Changing an Antibody's Contacts with an HD Domain-Containing Protein

The target is an HD domain-containing protein from Alphaproteobacteria, and the sequence shown may be one domain of it: MAEHSLLVEKIFTNLNPNIDAKWQLMALLHDAPEYVIGDMISPVKAAIGTGYEALDLRLTEAIHRRFGLPAQTPSLIKKAIKAADVISAWLEAVQIAGFSQDEANKYFGKHEAALLKQFDIKLRPPKPVREDFITRAAILCARLN
The starting binder is an antibody Fv, heavy chain then light chain, each numbered sequentially from its own first residue: VH: QVQLVQSGAEVKKPGSSVKVSCKASGGSISELLISWVRQAPGQGLEWMGWILNDIEMKNYAQKFQGRVIITADESSNTAYMELNSLKSEDTAVYYCAKGFPDNPNIIIDYLGSGLDIWGQGTMVTVSS VL: DIVLTQTPLSLPVSLGDQASISCRSSQSVVYILGDIYLHWYLQKPGQSPKLLIYKVSNRFSGVPDRFSGSGSGTDFTLKISRVEAEDLGVYFCSQTDYSGTPTFGAGTKLELK

Predicted starting complex, target first:
Amino acid sequence: MAEHSLLVEKIFTNLNPNIDAKWQLMALLHDAPEYVIGDMISPVKAAIGTGYEALDLRLTEAIHRRFGLPAQTPSLIKKAIKAADVISAWLEAVQIAGFSQDEANKYFGKHEAALLKQFDIKLRPPKPVREDFITRAAILCARLN
Amino acid sequence: QVQLVQSGAEVKKPGSSVKVSCKASGGSISELLISWVRQAPGQGLEWMGWILNDIEMKNYAQKFQGRVIITADESSNTAYMELNSLKSEDTAVYYCAKGFPDNPNIIIDYLGSGLDIWGQGTMVTVSS
Amino acid sequence: DIVLTQTPLSLPVSLGDQASISCRSSQSVVYILGDIYLHWYLQKPGQSPKLLIYKVSNRFSGVPDRFSGSGSGTDFTLKISRVEAEDLGVYFCSQTDYSGTPTFGAGTKLELK
């Protein structure tokens, strides 16, 4: 979902200030293969198994290439994106899905309160969210050179 | 446990270049922050630059900008520091050292980290 | 670049003394979430430097608890509660600014009277 992708990149950039725009763009694009495959339900994804992982890798590499990024995500960037993704899941659980902080901590870990306070998720219609995503991607692409 | 082993001592003439190697074992050089620090005889520590090769980040001290090239070769697991246009004041022991990130999931913690493992040092003597 | 000023440059002591070394930065060195990337090293004659204290006050693995670090803003201190012979050498503070540019203090030589 574009709102999730925007949140993940925002958290990634907050945790890693002054990082190169190509890594910020990789964070923004980390879920792009799921946009191509559409909204698969979890049982279908599990049934595909290693075939889904191979497809996801090929789609990620193709998307990176289209944006002028390195085909593969470096190990350190994968770790940094994963850390941002876990924090975004905590925020979405508490602020959108109605989890208590104790419940969110159990599933997504404990995080610094000062960090969590910086992000306020608002439910928005798809069009403004898509426009923000496109705008953010364009800004980052312009900074690649 | 990571270890860093540097190339041997060198004697150079003014105007020439030197390339010091720093081979890592017990970890991938590309996933480490590798910093280069020199120490002239009887003097303090002087930072020259660092590389975090996995994410293509480098930084050089302003004093050495244009004269220093820091690289890493993943296939040999070795980092290199090349210093060009050598002068007598470049006579020093050159160290490589790795960062110790408190949180390895945050890149700024690599860049700000203390240097926990140091190579043995490489003496470079520049004399006419 | 951020300048680190260490005082004193030479600190004569007797074994068993308390020692205190100051490191003052030209600018505040506070990052996101209050982390301060200020570190302390000991270099013994003929050896590479060794990390003692990282991020102001954290003792590195294997460092005795007689070493402590403190400070905030621009003023930082390394203390040794009871100096032992193996503590003699040159102490350096270092910092890394927000851009990832590290600098070192000039060093403080801890030596016997």
């Amino acid at each position: 979902m574009a709102e999730h992708s925007l949140l993940v990149e925002k958290i990634f950039t907050n945790l890693n200030p002054n990082i190169d725009a190509k890594w910020q763009l990789m964070a923004l694009l980390h879920d792009a293969p799921e946009y191509v495959i559409g909204d698969m339900i979890s049982p279908v994804k599990a049934a595909i198994g290693t075939g889904y992982e191979a497809l996801d890798l090929r789609l990620t590499e193709a998307i990176h290439r289209r944006f002028g990024l390195p085909a593969q995500t470096p190990s350190l960037i994968k770790k940094a994106i994963k850390a941002a993704d876990v924090i975004s899941a905590w925020l979405e659980a508490v602020q959108i899905a109605g989890f208590s902080q104790d419940e969110a901590n159990k599933y997504f870990g404990k995080h610094e309160a000062a960090l969590l306070k910086q992000f306020d998720i608002k439910l928005r219609p798809p069009k403004p969210v898509r426009e923000d995503f496109i705008t953010r991607a364009a800004i980052l692409c312009a900074r690649l050179n | 446990q990571v270890q860093l082993v540097q190339s041997g001592a060198e004697v150079k003439k003014p105007g020439s270049s030197v390339k010091v190697s720093c081979k890592a074992s017990g970890g991938s050089i590309s996933e480490l922050l590798i910093s280069w620090v020199r120490q002239a005889p009887g003097q303090g520590l002087e930072w020259m630059g660092w590389i975090l090769n996995d994410i293509e980040m480098k930084n050089y001290a302003q004093k050495f900008q244009g004269r220093v090239i820091i690289t890493a070769d993943e296939s040999s697991n070795t980092a290199y520091m090349e210093l060009n246009s050598l002068k007598s004041e470049d006579t020093a022991v050159y160290y490589c050292a790795k960062g110790f990130p408190d949180n390895p999931n945050i890149i700024i913690d690599y860049l700000g980290s203390g240097l926990d493992i140091w190579g043995q040092g490489t003496m470079v003597t520049v004399s006419s | 670049d951020i300048v680190l000023t260490q005082t004193p440059l030479s600190l004569p002591v007797s074994l068993g003394d308390q020692a205190s070394i100051s490191c003052r930065s030209s600018q505040s060195v506070v990052y996101i979430l209050g982390d301060i990337y200020l570190h302390w090293y000991l270099q013994k004659p003929g050896q590479s430097p060794k990390l003692l204290i990282y991020k102001v006050s954290n003792r590195f693995s294997g460092v005795p608890d007689r070493f402590s670090g403190s400070g905030s803003g621009t003023d930082f201190t390394l203390k040794i509660s009871r100096v032992e012979a193996e503590d003699l050498g040159v102490y350096f503070c270092s910092q890394t600014d927000y851009s990832g540019t590290p600098t070192f203090g000039a060093g403080t030589k801890l030596e016997l009277k």
Every structure and every binding effect described here was computed, not measured in a laboratory.

The first variant had proline in place of light-chain Ile32, in the first light-chain loop. The isoleucine only grazed the target's Asn14. With proline applied, binding to the target was presumably enhanced, and the change was kept. Proline grazed Asn14 just as lightly. Nearby, light-chain Tyr98 gave up its packing on the target's Pro17 and made a hydrogen bond from its backbone to Asn18. The contacts at position 32 itself do not explain the gain.

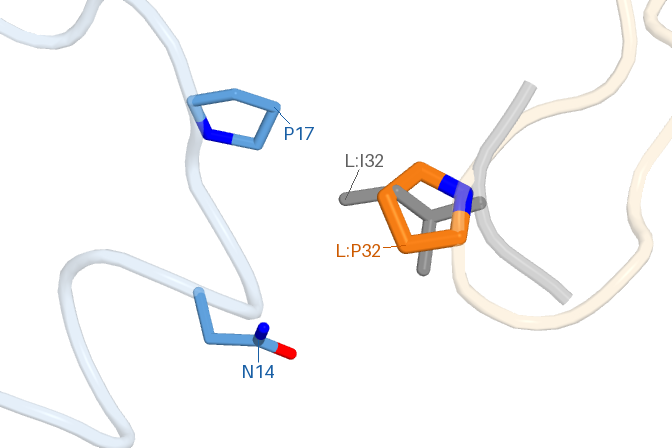
Proline in place of light-chain Ile32, with target residues Asn14 and Pro17. These views use one predicted model apiece and draw its polar contacts as dashes; a bond that most other predictions lack is treated as absent in the text.

The next variant made two changes in the second heavy-chain loop: methionine in place of Asp54 and lysine in place of Ile55. The Asp54 side chain hydrogen-bonded to the backbone of the target's Ser75 and Leu76 and packed on Leu76. Ile55 packed on Trp23, Leu76 and Ile77, and its backbone hydrogen-bonded to Trp23. Carrying both changes, the binder was probably a far weaker one than the running best, so neither was kept. The model could not place either new side chain reliably. Lysine probably brought a charge to a largely hydrophobic site, while methionine lacks aspartate's hydrogen-bonding groups, but the pair cannot be separated.

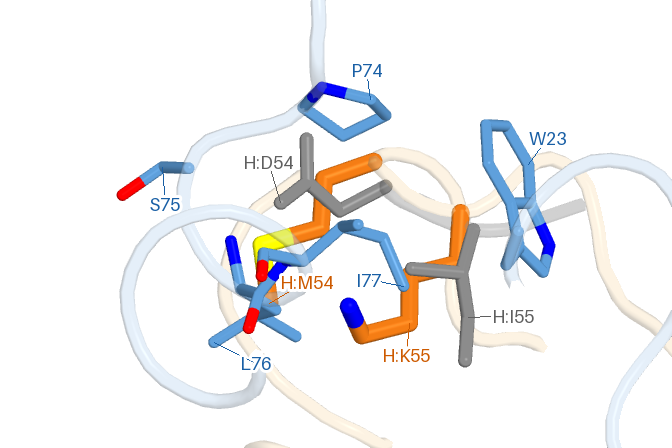
Methionine in place of heavy-chain Asp54 and lysine in place of heavy-chain Ile55, laid onto the earlier design's pose, with target residues Trp23, Pro74, Ser75, Leu76 and Ile77.

Next came two changes in the third heavy-chain loop: aspartate in place of Asn105 and phenylalanine in place of Tyr110. Asn105 lightly touched the target's Lys79, Ala80 and Ala83, and Tyr110 packed on Leu76. For binding to the target, the pair was predicted to be detrimental, and the running best stood. Asp105 touched the same three residues no more firmly, and Phe110 still packed on Leu76. Elsewhere, heavy-chain Ile107 lost its packing on Leu76, and light-chain Tyr98 exchanged its hydrogen bond to Asn18 for packing on Pro17. The direct contacts hardly changed, so they leave the loss largely unexplained.

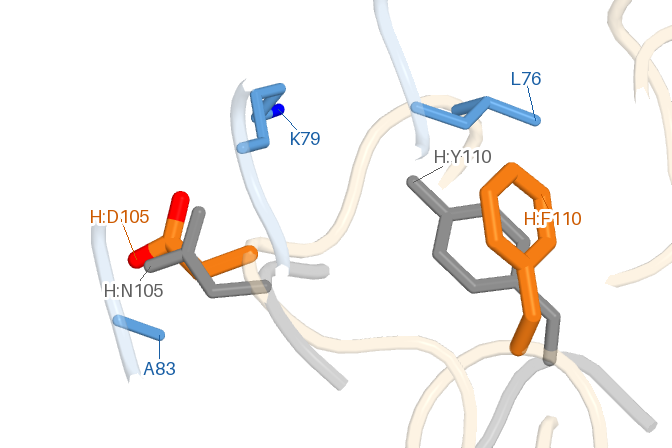
Aspartate in place of heavy-chain Asn105 and phenylalanine in place of heavy-chain Tyr110, with target residues Leu76, Lys79 and Ala83.

Another double variant put isoleucine in place of heavy-chain Leu52 and arginine in place of heavy-chain Tyr110. Both original residues, from different loops, packed on the target's Leu76. As a result of the two changes, affinity toward the target was predicted to be lost, by a wide margin, and both were dropped. Neither new side chain had a dependable position in the model. Arginine's charge is a likely poor match for the hydrophobic Leu76, though the isoleucine may have contributed too.

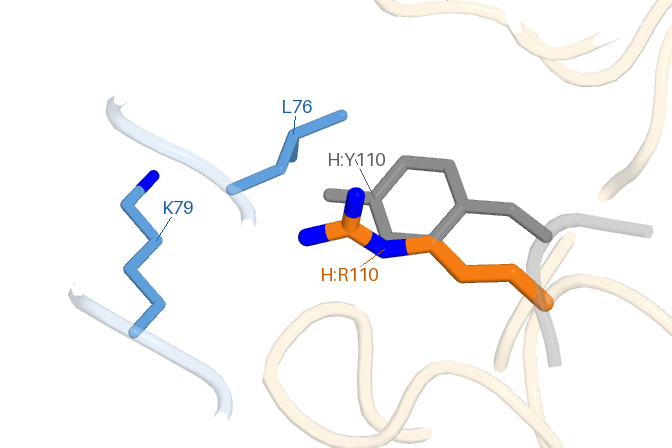
Arginine in place of heavy-chain Tyr110, with target residues Leu76 and Lys79.

A single change followed: methionine in place of heavy-chain Ile55. In the running best, Ile55 still packed on the target's Trp23, Leu76 and Ile77 and kept its backbone hydrogen bond to Trp23. The interaction made by this variant was predicted to lose much of its strength against the running best, and isoleucine stayed. The methionine could not be positioned with confidence. Since methionine is also hydrophobic, that property alone was evidently not enough here; the side chain's shape probably matters as well.

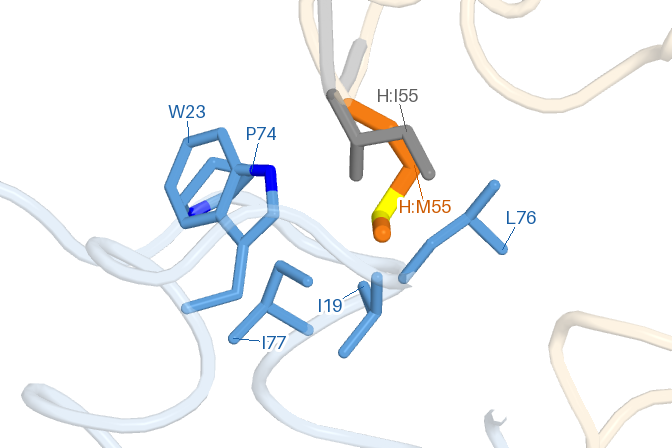
Methionine in place of heavy-chain Ile55, with target residues Ile19, Trp23, Pro74, Leu76 and Ile77.

The next variant had tyrosine in place of heavy-chain Leu52, which packed on the target's Leu76. With this change applied, binding to the target was presumably much reduced, and leucine was retained. The model gave no trustworthy placement for the tyrosine. A likely reason is size: the larger aromatic ring may not fit where leucine did.

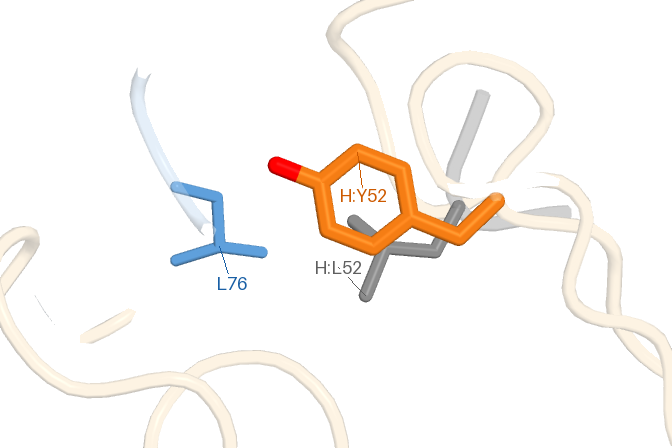
Tyrosine in place of heavy-chain Leu52, with target residue Leu76.

Two neighbors in the third heavy-chain loop were then changed together: tyrosine in place of Asn105 and leucine in place of Ile106. Asn105 made only light contact with the target's Lys79, Ala80 and Ala83, and Ile106 did the same with Leu15 and Asn16. Carrying both changes, the binder was probably a stronger one than the running best, and both were carried forward. Tyr105 now packed on Lys79, and Leu106 packed on Leu15. Tyrosine's larger surface probably helped cover the lysine, but the two contributions were not tested apart.

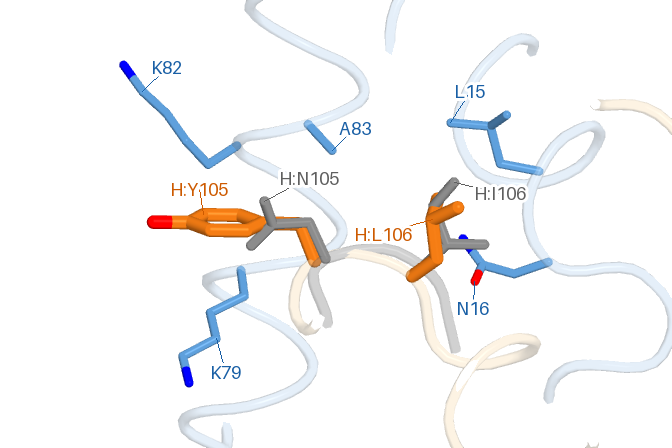
Tyrosine in place of heavy-chain Asn105 and leucine in place of heavy-chain Ile106, with target residues Leu15, Asn16, Lys79, Lys82 and Ala83.

Next, glutamine took the place of heavy-chain Asp54. At this stage the aspartate side chain hydrogen-bonded to the backbone of the target's Ser75 and packed on Leu76. For binding to the target, glutamine was predicted to be beneficial, and it joined the running best. Its side chain hydrogen-bonded to the backbone of both Ser75 and Leu76 and to the Ser75 side chain, while packing on Pro74, Ser75 and Leu76. Glutamine is longer than aspartate and uncharged, which probably let it keep the polar contacts and cover more surface.

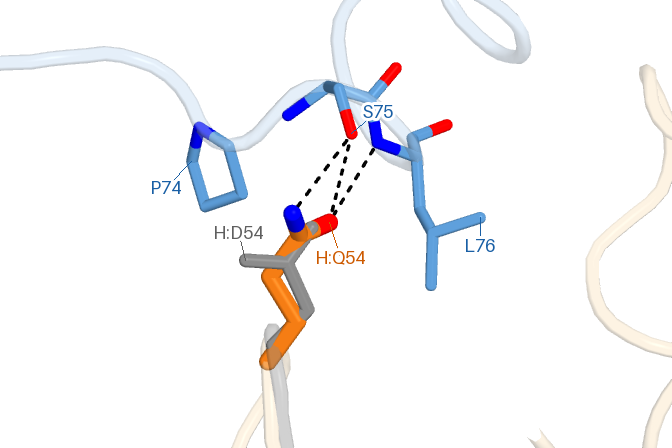
Glutamine in place of heavy-chain Asp54, with target residues Pro74, Ser75 and Leu76.

The following variant had phenylalanine in place of Glu31, in the first heavy-chain loop. The glutamate side chain hydrogen-bonded to the target's Ser75. As a result of the change, affinity toward the target was predicted to be lost, and heavily, so Glu31 remained. Phenylalanine merely brushed Ser75, while light-chain Tyr98 again packed on Pro17. The likely reason is that phenylalanine's side chain cannot replace the hydrogen bond to the polar serine.

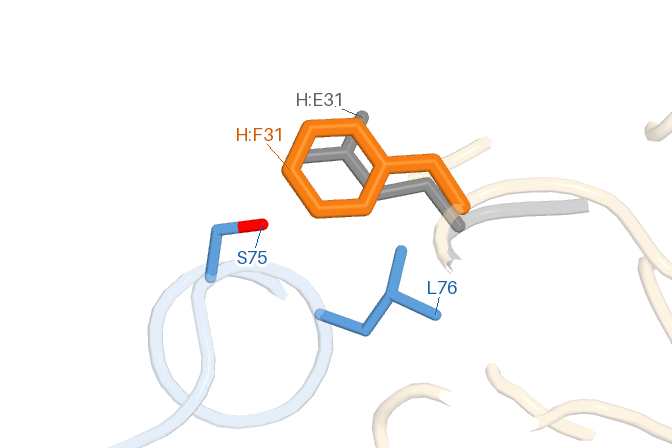
Phenylalanine in place of heavy-chain Glu31, with target residues Ser75 and Leu76.

In the light chain, isoleucine then replaced Leu33, which packed on the target's Leu15, Glu112 and Leu115. The interaction made by this variant was predicted to keep about the strength of the running best, and leucine stayed in place. Isoleucine touched the same three residues, and Asn14 as well, but only lightly. The two side chains are similar in size and both hydrophobic, which probably explains the small effect.

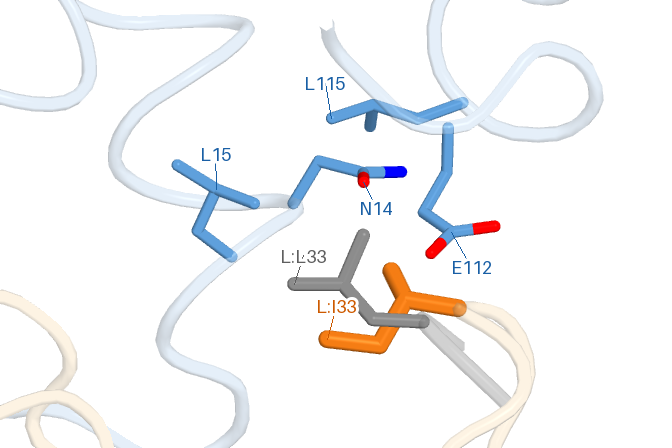
Isoleucine in place of light-chain Leu33, with target residues Asn14, Leu15, Glu112 and Leu115.

The next variant also changed Leu33, this time to glutamate, together with serine in place of light-chain Tyr98. Leu33 had the packing just described, and Tyr98 now only skimmed the target's Asn18. With both changes applied, binding to the target was presumably enhanced, and both were kept. The Glu33 side chain hydrogen-bonded to His111 and to the backbone of Glu112, and it packed on His111 and Leu115. Ser98 touched Asn18 as lightly as tyrosine had. Light-chain Pro32 now packed on Leu15, while heavy-chain Ile55 lost a contact with Pro74. Glutamate's polar contacts are a likely source of the gain, though the serine was not tested alone.

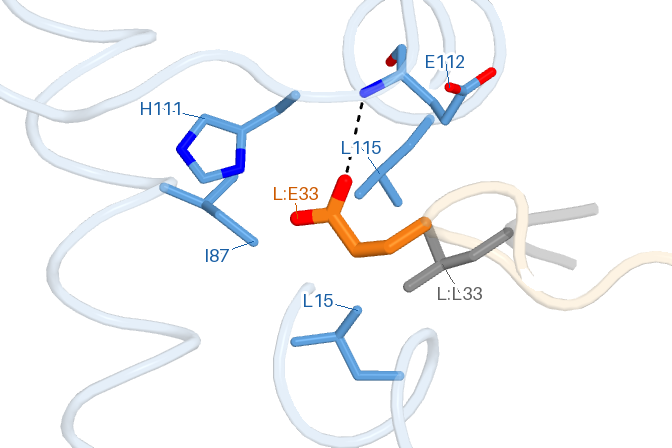
Glutamate in place of light-chain Leu33, with target residues Leu15, Ile87, His111, Glu112 and Leu115.

Then came glutamate in place of heavy-chain Pro104, paired with isoleucine in place of light-chain Pro32. Pro104 slightly touched the target's Lys79, and Pro32 packed on Leu15. Carrying both changes, the binder was probably a weaker one than the running best, and both prolines were retained. Glu104 did form a salt bridge with Lys79, but Ile32 lost the packing on Leu15 and only grazed Asn14. The lost packing may have outweighed the new salt bridge, but the pair leaves this open.

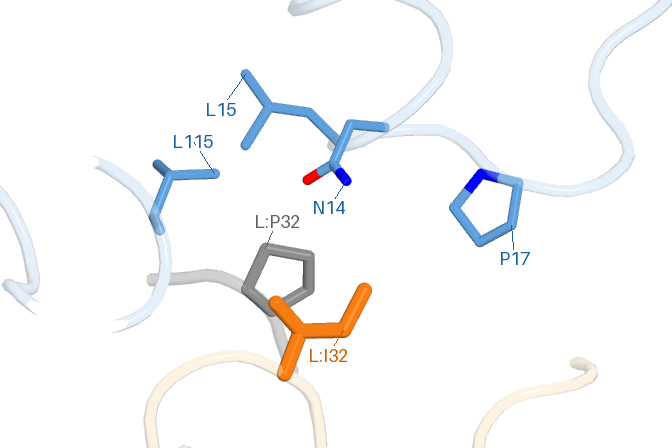
Isoleucine in place of light-chain Pro32, with target residues Asn14, Leu15, Pro17 and Leu115.

Another pair put leucine in place of heavy-chain Ile55 and isoleucine in place of heavy-chain Tyr105. Ile55 held its packing on the target's Trp23, Leu76 and Ile77 and its backbone hydrogen bond to Trp23; Tyr105 packed on Lys79 and Lys82. For binding to the target, the pair was predicted to be strongly detrimental, and neither change was kept. Leu55 packed on Pro74, Leu76 and Ile77 but lost both contacts with Trp23. Ile105 packed on Lys79 and Ala83, no longer on Lys82. The lost Trp23 contacts probably contributed, though the smaller, non-aromatic side chain at 105 may have as well.

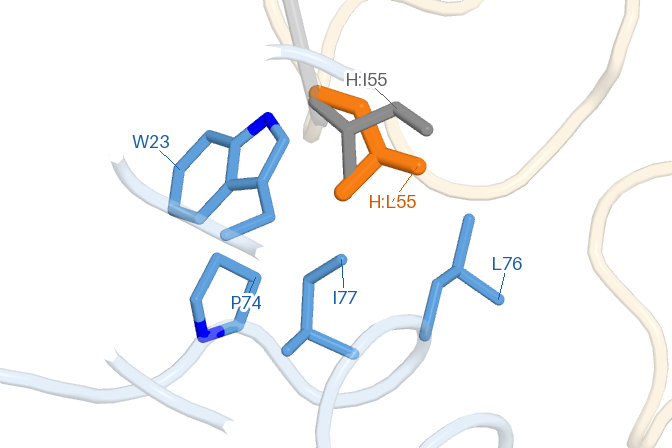
Leucine in place of heavy-chain Ile55, with target residues Trp23, Pro74, Leu76 and Ile77.

The next variant had tyrosine in place of heavy-chain Gln54. The glutamine side chain hydrogen-bonded to the Ser75 side chain and the Leu76 backbone, and packed on Pro74 and Leu76. As a result of the change, affinity toward the target was predicted to be lost, again by a wide margin, and glutamine stayed. Tyr54 packed on Pro74, Ser75 and Leu76, but its side chain hydrogen-bonded only to the Ser75 backbone. Several neighboring residues gained packing, while Tyr105 lost its contact with Lys82. The loss of glutamine's polar contacts is a likely reason, since packing at 54 did not shrink.

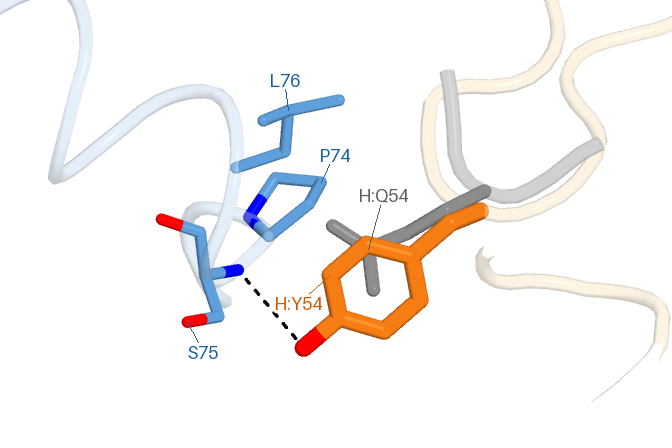
Tyrosine in place of heavy-chain Gln54, with target residues Pro74, Ser75 and Leu76.

That was the last variant. The overall best was the running best reached with Glu33 and Ser98 in the light chain. It also carried light-chain Pro32 and heavy-chain Gln54, Tyr105 and Leu106, and was predicted to bind far better than the starting design: VH: QVQLVQSGAEVKKPGSSVKVSCKASGGSISELLISWVRQAPGQGLEWMGWILNQIEMKNYAQKFQGRVIITADESSNTAYMELNSLKSEDTAVYYCAKGFPDNPYLIIDYLGSGLDIWGQGTMVTVSS VL: DIVLTQTPLSLPVSLGDQASISCRSSQSVVYPEGDIYLHWYLQKPGQSPKLLIYKVSNRFSGVPDRFSGSGSGTDFTLKISRVEAEDLGVYFCSQTDSSGTPTFGAGTKLELK

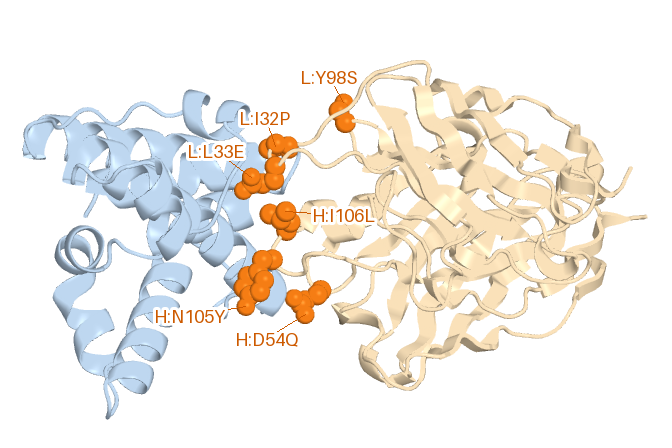
The whole final complex, with the target in pale blue, the binder in pale orange, and the side chains that differ from the start as orange spheres.

What does this target want from a binder? The predictions favor a compact hydrophobic side chain at heavy-chain 52, where leucine meets Leu76, and isoleucine at 55, against Trp23, Leu76 and Ile77. Every replacement tried at 55 accompanied a large predicted loss, and methionine did so alone. At 54 they favor an uncharged polar side chain long enough to hydrogen-bond around Ser75 and Leu76; glutamine did better than aspartate or tyrosine. Glu31 is best left able to hydrogen-bond to Ser75.

In the third heavy-chain loop, tyrosine at 105 looks suited to covering Lys79 and Lys82, and leucine at 106 to meeting Leu15, though they arrived together. Tyr110 is the safer choice against Leu76, as both replacements came with losses in paired variants. In the light chain, the predictions favor proline at 32 and, less certainly because serine at 98 came with it, glutamate at 33 near His111. Heavy-chain Glu56, never varied, forms a modelled salt bridge with Lys22 and is worth keeping. The changes to avoid are those that give up hydrogen bonds around Ser75 or disturb the isoleucine beside Trp23, and a new salt bridge to Lys79 should not be counted on to make up for packing lost elsewhere.